# Reshaping a nanobody against a Pseudomonas DUF1652 protein

Target, a DUF1652 domain-containing protein from Pseudomonas: MISPLELCQIIESAFLPTRCVCKIDGDGRMTVNLYPSQKGHASFFVDGIRVDTLSSSRVIANLVSELRLEFSKKGLPNHSMR

Starting nanobody: QVQLVESGGGLVQAGGSLRLSCAASGSILSGDEAGWYRQAPGKQRELVATIDPDGETNYADSVKGRFTISRDNAKNTVYLQMNSLKPEDTAVYYCRHYKRLTFGYVEYWGQGTQVTVSS

This is the structural model for those sequences.
């Protein structure tokens, strides 16, 4: 089982160079914020991720893939921000 | 691409009414929580009303009895009926939708529509 800190680091690094802030609360719920480089506004926010469902590297990769797809749907350049 | 487009804002005299609409395009958001928020100049964005997947509504105390949120899932549209408007209701009104994913919810925001209530 990956530590909460390691899990957040994996997710945050997956979106570089776009600033990504991943937080896990005391109830094991994760949020992910992406901050476009323009103006510093948060334009992509995911809530309600249950950490206890992130039980393997494959599931974590699926999470990252799903977030990347949704981020691209907001019309922000996902790949230019890596 | 998912877009939320607010409409129905404008200038209205105190005591008047407006009906805001928020149409979602690019995907169907039925069954998701939706809501209206507002932001006056120099203030934090604040909650106005929400409607959950079961149709339960929640309102800020400042608008209870005056505003009504509703949804037409077939049209992928959320409405805010605003009655008995007051100058303090002046703000940019934003609709927000959560889209359910496998691993949580993505928050989508519209561009905002200006509501100005003159005394």
């Amino acid at each position: 089982m990956i530590s909460p800190l390691e899990l957040c680091q994996i997710i945050e690094s997956a979106f570089l160079p776009t600033r990504c802030v991943c937080k896990i609360d005391g109830d094991g719920r994760m949020t992910v914020n992406l901050y476009p480089s323009q103006k510093g506004h948060a334009s992509f926010f995911v809530d309600g991720i249950r950490v206890d469902t992130l039980s393997s590297s494959r599931v974590i990769a699926n999470l990252v893939s799903e977030l990347r797809l949704e981020f691209s749907k907001k019309g922000l350049p996902n790949h230019s921000m890596r | 691409q998912v877009q939320l487009v607010e409409s129905g804002g404008g200038l209205v005299q105190a005591g008047g009414s407006l009906r805001l609409s928020c149409a979602a395009s690019g995907s169907i958001l039925s069954g998701d929580e939706a809501g209206w928020y507002r932001q006056a100049p120099g203030k934090q964005r604040e909650l106005v009303a929400t409607i959950d997947p079961d149709g339960e509504t929640n309102y800020a105390d400042s608008v209870k009895g005056r505003f009504t949120i509703s949804r037409d899932n077939a049209k992928n549209t959320v409405y805010l009926q605003m009655n008995s408007l007051k100058p303090e209701d002046t703000a940019v009104y934003y609709c927000r939708h959560y889209k359910r994913l496998t691993f949580g919810y993505v928050e989508y925001w519209g561009q905002g529509t200006q509501v100005t209530v003159s005394s």

The site combines a target strand, Ser43 to Asp47, with a helix bearing Leu63, Glu66 and Glu70. The nanobody's CDR3 pairs with the strand through backbone hydrogen bonds and lays its Leu101 and Phe103 against the helix. Numbering is sequential along each chain, with no antibody scheme applied.

All structures and binding effects here are computed, and none has been tested experimentally. Each mutant is made from, and compared with, the best design so far, called the template.

## Y105R

Is the predicted effect of Y105R on affinity enhancing, neutral or detrimental?

Result: Strongly enhancing. In CDR3, Tyr105 packs against target Asp47 and Gly48 and shares a backbone hydrogen bond with Asp47. Arginine gives up Gly48, keeps the rest and adds a salt bridge to Asp47, which binder Tyr98 now also touches. Charge pairing probably helps in this setting. This mutant becomes the template.

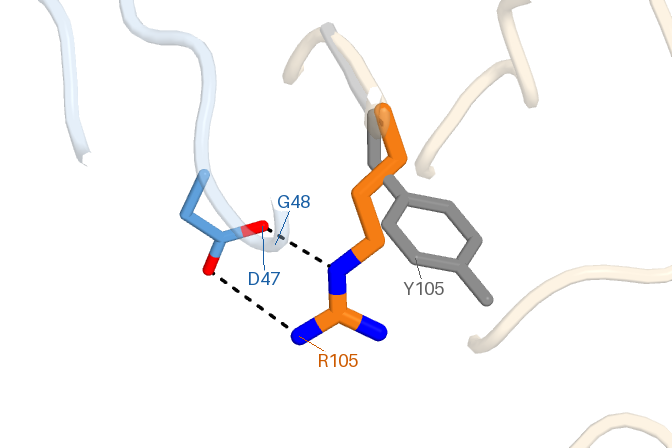
Y105R beside target Asp47 and Gly48, with the old side chain gray, the new one orange and target residues blue. In every panel, a dashed line is a polar contact in that particular model; the text follows the consensus of the predictions, so the two can differ.

## T102L

In predicted binding, is T102L an improvement or a regression?

Result: Neither; it performs on par. Thr102 hydrogen-bonds to target Glu66 through both backbone and side chain. Leucine keeps only the backbone bond, so the hydroxyl seems dispensable. The template stays.

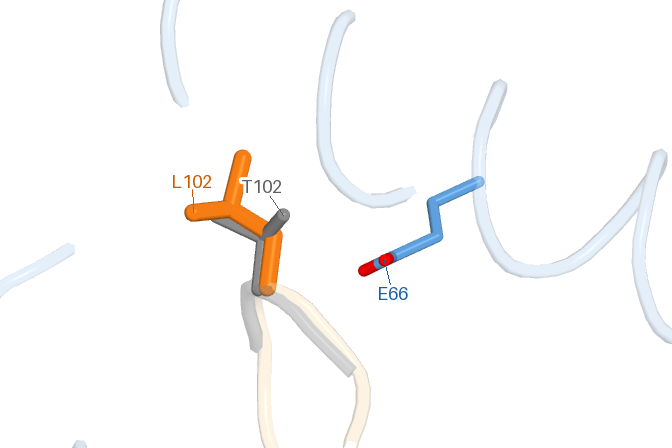
T102L beside target Glu66.

## E107N

What does E107N do to modeled binding?

Result: Binding becomes much weaker. Asparagine keeps Glu107's backbone pairing and packing with target Phe45 and adds hydrogen bonds to Phe45 and Asp47. However, the pose shifts, the backbone bond to target Lys74 goes, and binder Tyr98 leaves Asp47. Extra hydrogen bonds do not guarantee a better fit, and the template stays.

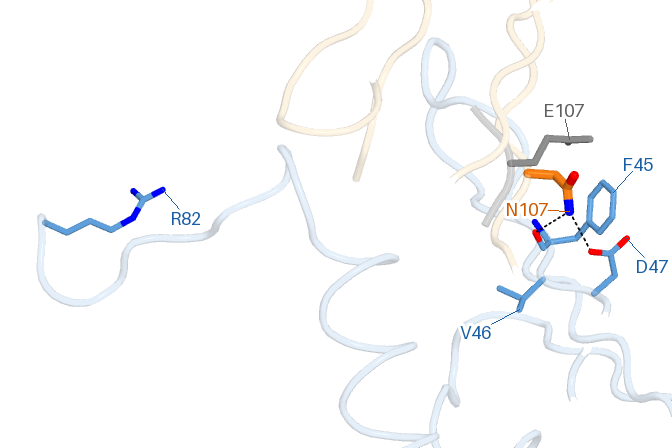
E107N near target Phe45, Val46, Asp47 and Arg82.

## R105F, V106A and E107N

Is predicted binding lost with R105F, V106A and E107N?

Result: No, it is gained. Phe105 keeps only the backbone bond to target Asp47, while Asn107 hydrogen-bonds to that residue. Ala106 merely grazes target Phe44 and Val46, where valine packed. The pose shifts and the binder's N-terminus settles in: Gln1 packs on target His41 and Phe71, and Val2 pairs its backbone with target Ala42.

No single replacement can take the credit, but the effect of E107N evidently depends on its neighbors. All three pass into the new template.

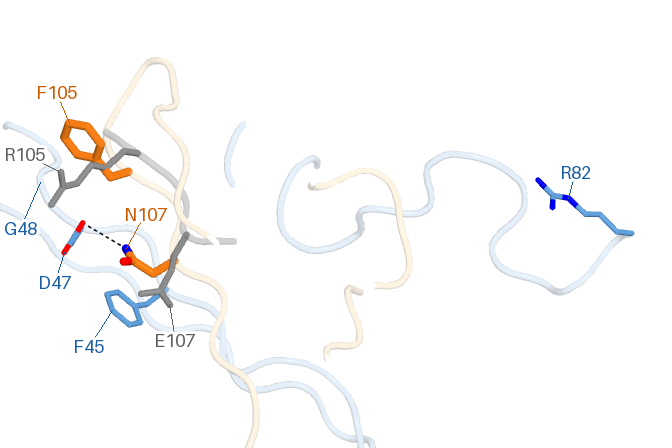
E107N and R105F near target Phe45, Asp47, Gly48 and Arg82.

## F105I

Is this binder expected to be improved by F105I?

Result: It appears not; binding worsens. Isoleucine keeps the backbone bond to target Asp47, and binder Ala106 gains packing on target Phe44. These contacts do not explain the decline. Phe105 stays.

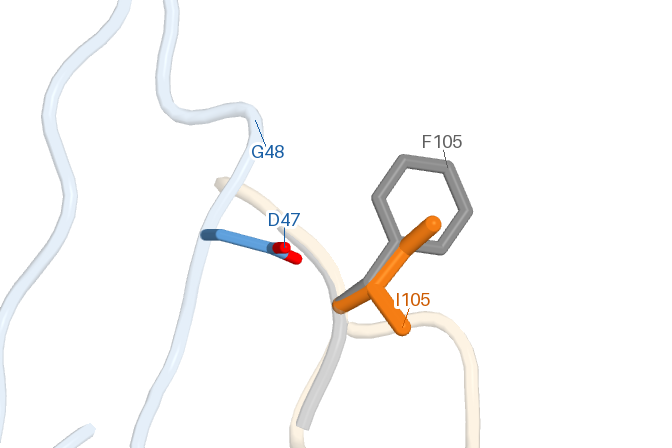
F105I beside target Asp47 and Gly48.

## S30A, E56N and T102L

Characterize the predicted outcome of S30A, E56N and T102L.

Result: Essentially unchanged binding. Position 30 in CDR1 and position 56 in CDR2 have no steady target contact before or after. Leu102 loses threonine's side-chain bond to target Glu66 but retains the backbone one. None is adopted.

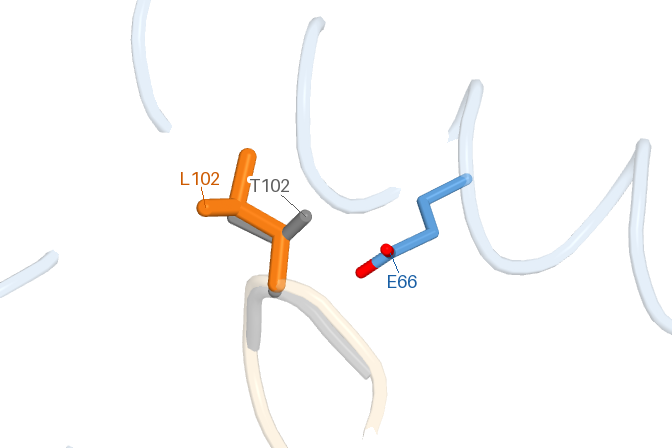
T102L next to target Glu66.

## T102V, F105D and Y108F

Are T102V, F105D and Y108F together predicted to be enhancing, neutral or detrimental?

Result: Strongly detrimental. Val102 loses both of threonine's bonds to target Glu66, and Asp105 puts a negative charge beside target Asp47. Phe108 still packs on target Phe44 but lacks the hydroxyl that bonded to target Glu70. Each is a plausible cost, and the template stays.

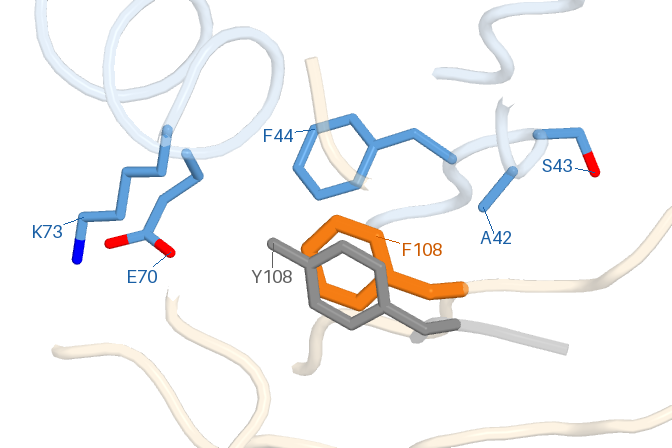
Y108F among target Ala42, Phe44, Glu70 and Lys73.

## F105Y, A106Y and N107Y

Do F105Y, A106Y and N107Y make a predicted improvement or a regression?

Result: A large regression. Tyr105 adds packing on target Asp47 and Gly48, and Tyr106 on target Phe44, Val46 and Lys74. Yet Tyr107 loses asparagine's bonds to target Phe45 and Asp47, and the binder's N-terminus lets go of target Ala42 and Phe71. Three consecutive tyrosines may be too bulky for this strand pairing. The template stays.

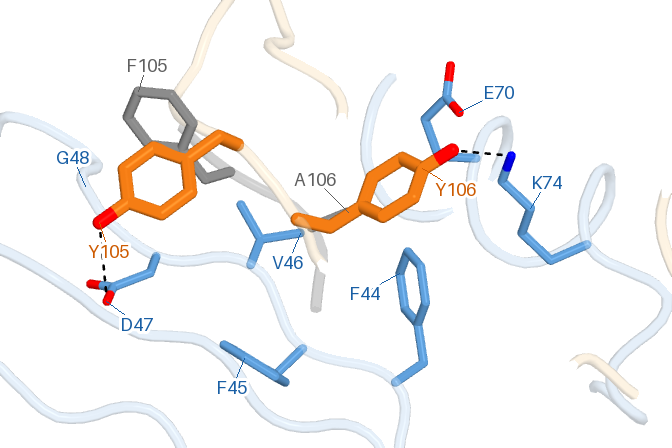
F105Y and A106Y along target Phe44 to Gly48, with Glu70 and Lys74.

## S30A

What consequence does S30A alone have for computed binding?

Result: None to speak of. Neither serine nor alanine at this CDR1 position steadily touches the target, so the hydroxyl has no interface role to lose. Ser30 stays.

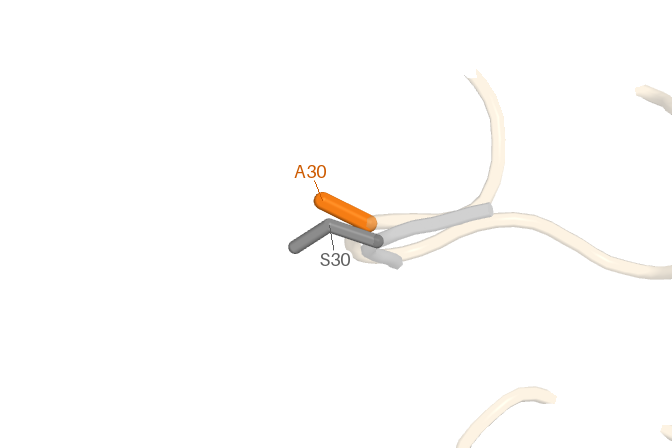
S30A, with no target residue close enough to draw.

## T102R, A106V and N107E

Is predicted binding lost with T102R, A106V and N107E?

Result: Yes, it declines sharply. Arg102 keeps only the backbone bond to target Glu66, forming no salt bridge. Val106 packs on target Phe44, Val46 and Glu70, while Glu107 trades the bond to target Asp47 for a backbone bond to Lys74. The pose shifts, and binder Gln1 and Val2 lose their hold on target His41, Phe71 and Ala42. Restoring the starting residues at 106 and 107 may undo that arrangement, though Arg102 could contribute. The template stays.

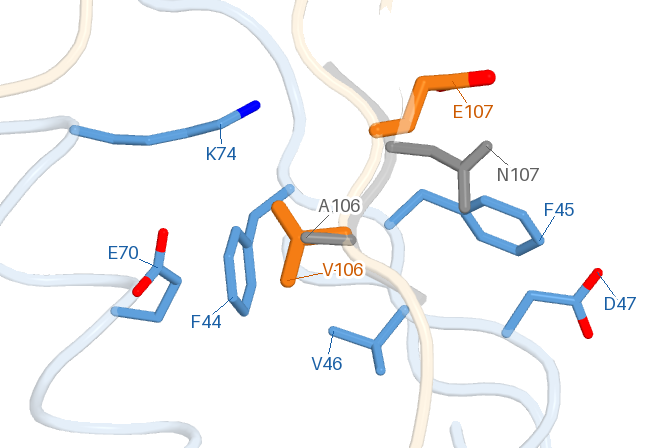
N107E and A106V near target Phe44 to Asp47, Glu70 and Lys74.

## T102L on the current template

Is this binder expected to be improved by T102L alone?

Result: It appears not; little changes. The side-chain bond to target Glu66 goes and the backbone bond survives, again suggesting that the backbone matters more here. Thr102 stays.

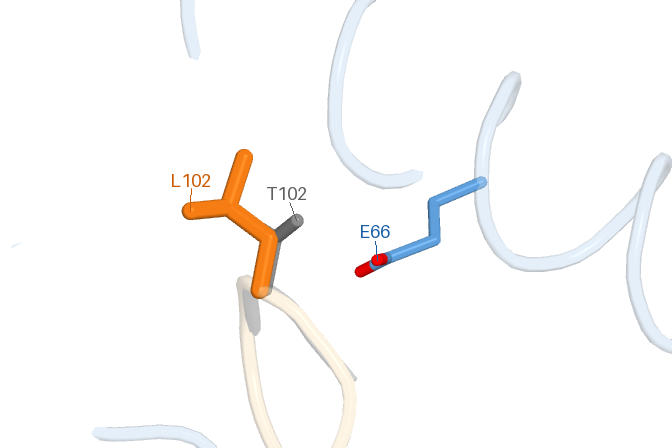
T102L alongside target Glu66.

## T102L, F105P and N107H

Characterize the modeled outcome of T102L, F105P and N107H.

Result: Severely impaired binding. Pro105 keeps a backbone bond to target Asp47, and His107 preserves asparagine's contacts with target Phe45 and Asp47. But Leu102 now has no steady contact, and binder Leu101 leaves target Val46. Since T102L alone is tolerated, proline's rigidity or histidine's bulk may displace the loop. The template stays.

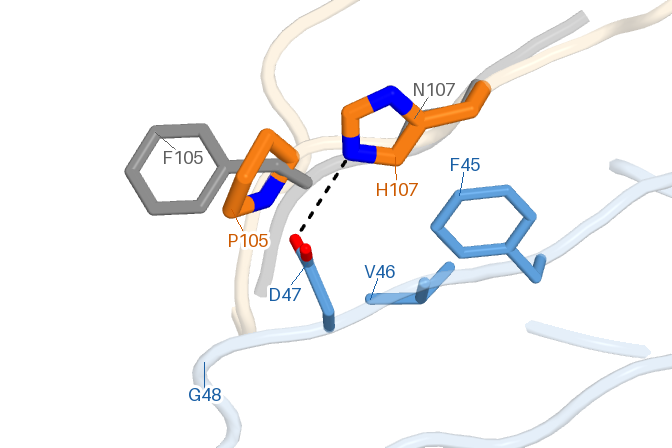
N107H and F105P along target Phe45 to Gly48.

## L101K

Is the predicted effect of L101K enhancing, neutral or detrimental?

Result: Strongly detrimental. Leu101 packs on target Val46, Glu66 and Glu70, spanning strand and helix. Lysine retains only Glu70, forming a salt bridge there while nearing the like-charged target Lys73. Binder Lys99 loses its own bridge to Glu70, and Thr102 loses both bonds to Glu66. The new charge seems merely to displace an existing pair, at the cost of leucine's fit. Leu101 stays.

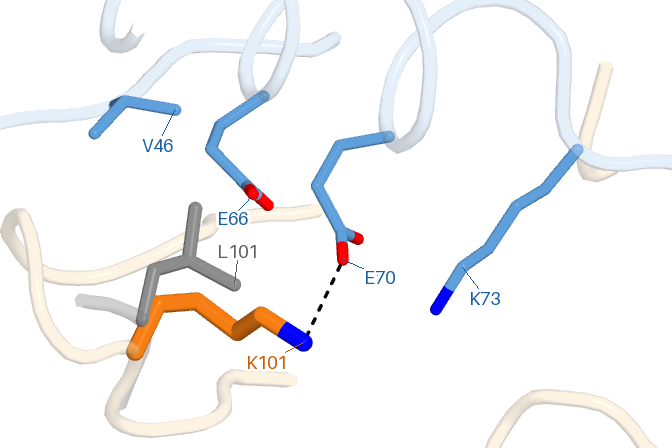
L101K among target Val46, Glu66, Glu70 and Lys73.

## S27T, G104T and Y108R

In predicted binding, are S27T, G104T and Y108R an improvement or a regression?

Result: A large regression. The mutant cannot be placed reliably, so its contacts are unknown. In the template, CDR1's Ser27 grazes target Lys73, Gly104 skims target Val46 to Ile49, and Tyr108 engages target Phe44 and Glu70. Crowding at 104 or losing the ring at 108 could be responsible. The template stays.

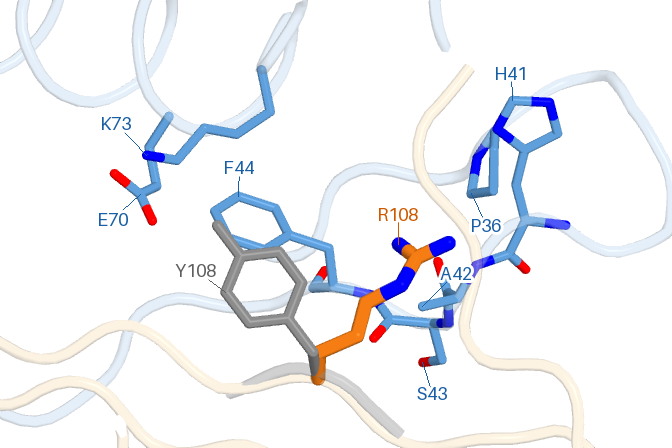
Y108R, laid onto the template's pose, near target His41, Phe44, Glu70 and Lys73.

## F105S

What does F105S do to modeled binding?

Result: Binding is about the same. Serine keeps the backbone bond to target Asp47, the only steady contact phenylalanine makes. The ring thus appears unnecessary, although isoleucine's decline shows that not every side chain will do. Phe105 stays.

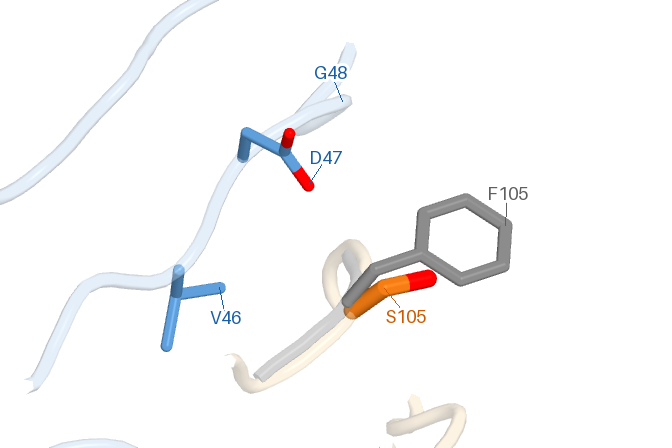
F105S beside target Val46, Asp47 and Gly48.

## L101D, F105I and N107Q

Is predicted binding lost with L101D, F105I and N107Q?

Result: Yes, it falls steeply, and no dependable pose emerges. Aspartate would put a negative charge where leucine packs against target Glu66 and Glu70. F105I is already unfavorable alone, and glutamine lengthens the side chain that bonds to target Asp47. Their shares cannot be separated, and the template stays.

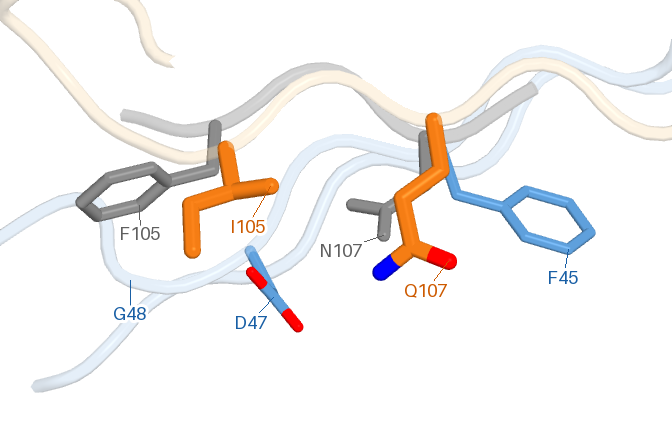
N107Q and F105I near target Phe45, Asp47 and Gly48.

## I28T, L101F and N107S

Is this binder expected to be improved by I28T, L101F and N107S?

Result: It appears not; binding worsens greatly. Thr28 in CDR1 loses isoleucine's packing on target Lys73, and Ser107 loses the bond to target Asp47. Phe101 still packs on target Val46 and Glu66 but exchanges Glu70 for Leu67, while binder Thr102 detaches from Glu66. Hydrophobicity alone may not suffice at 101, though that replacement is not isolated. The template stays.

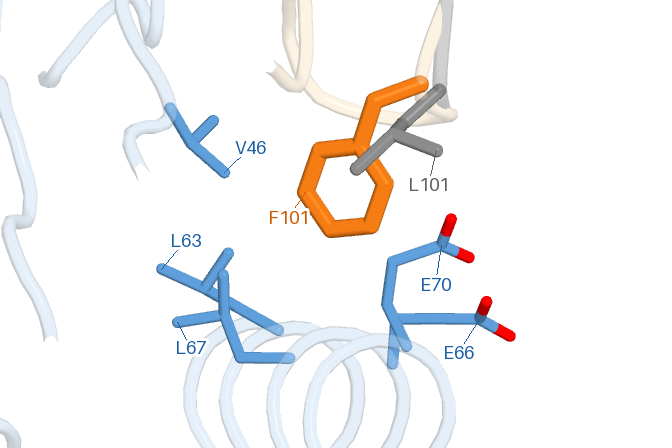
L101F among target Val46, Leu63, Glu66, Leu67 and Glu70.

## L101N, F103Y and F105Y

Characterize the predicted outcome of L101N, F103Y and F105Y.

Result: Severely impaired binding. Asn101 packs only on target Glu66. Tyr103 gains target Ile49 but loses phenylalanine's packing on Leu54 and Val59 and its backbone bond to Glu66. Tyr105 keeps the backbone bond to target Asp47, but binder Lys99 loses its salt bridge to target Glu70. Added polarity probably suits this largely nonpolar patch poorly. The template stays.

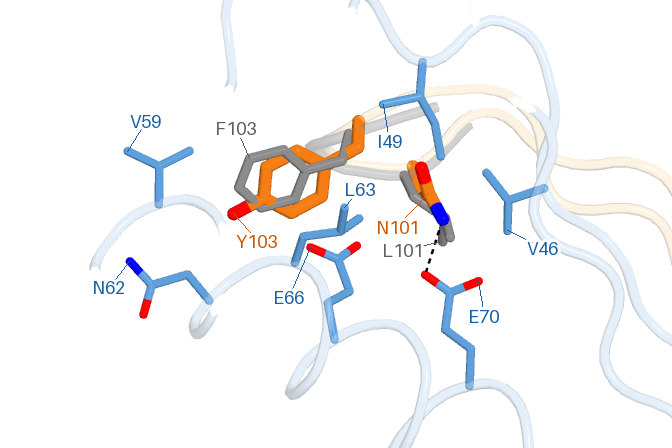
F103Y and L101N near target Val46, Ile49, Val59, Leu63 and Glu66.

## G104L, F105Y and Y108D

Are G104L, F105Y and Y108D together predicted to be enhancing, neutral or detrimental?

Result: Strongly detrimental, with no trustworthy pose to inspect. Leucine may not fit where glycine skims the target strand, and Asp108 would replace a hydrogen bond to target Glu70 with repulsion. Tyr105 adds a hydroxyl near target Asp47, to unknown effect. The template stays.

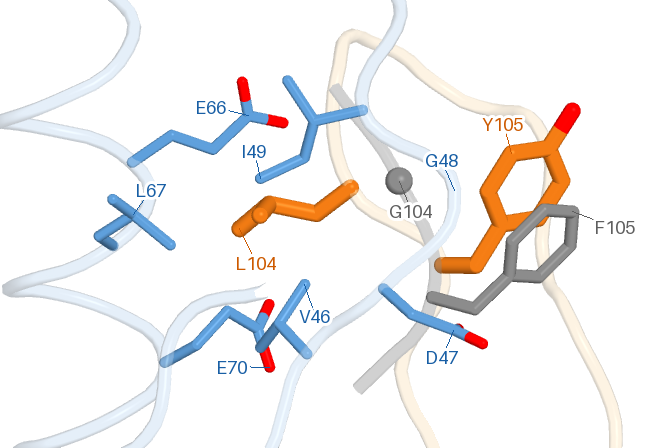
G104L and F105Y near target Val46 to Ile49, Glu66 and Glu70.

## What this target wants

The best design overall carries Y105F, V106A and E107N relative to the start. It is predicted to bind far better, with moderate confidence in its interface.

Its sequence: QVQLVESGGGLVQAGGSLRLSCAASGSILSGDEAGWYRQAPGKQRELVATIDPDGETNYADSVKGRFTISRDNAKNTVYLQMNSLKPEDTAVYYCRHYKRLTFGFANYWGQGTQVTVSS

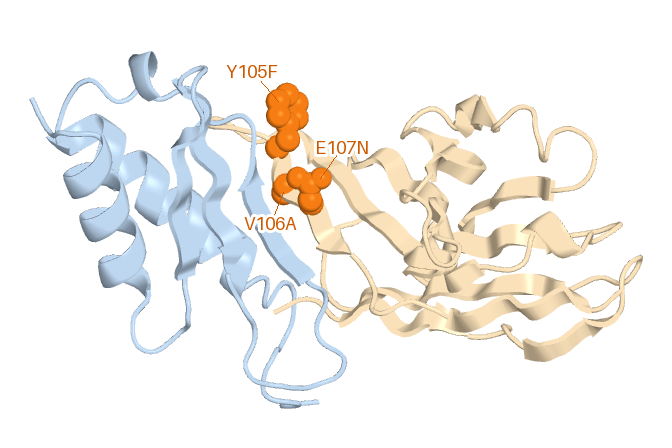
The final complex, with the target pale blue, the binder pale orange and the side chains that differ from the start as orange spheres.

The predictions favor a binder that pairs its backbone with the target strand: binder Phe105 with Asp47, Asn107 with Phe45, Trp109 with Ser43, and Val2 with Ala42. Small Ala106 and polar Asn107 are favored as part of a combination, since E107N alone is costly. Position 105 depends on context: arginine far outperforms tyrosine in the starting loop, while in the final one serine matches phenylalanine and isoleucine falls short.

Against the target helix, the models favor the binder's nonpolar Leu101 and Phe103, a backbone bond from position 102 to Glu66, and Lys99 and Tyr108 as partners for Glu70. Position 102 accepts threonine or leucine, and the tested replacements at binder positions 30 and 56 make little difference.

The clearest thing to avoid is lysine at 101. On evidence from combined replacements only, the predictions also discourage side chains at Gly104, loss of Tyr108, a bulky run at 105 to 107, and acidic residues facing target Asp47, Glu66 or Glu70.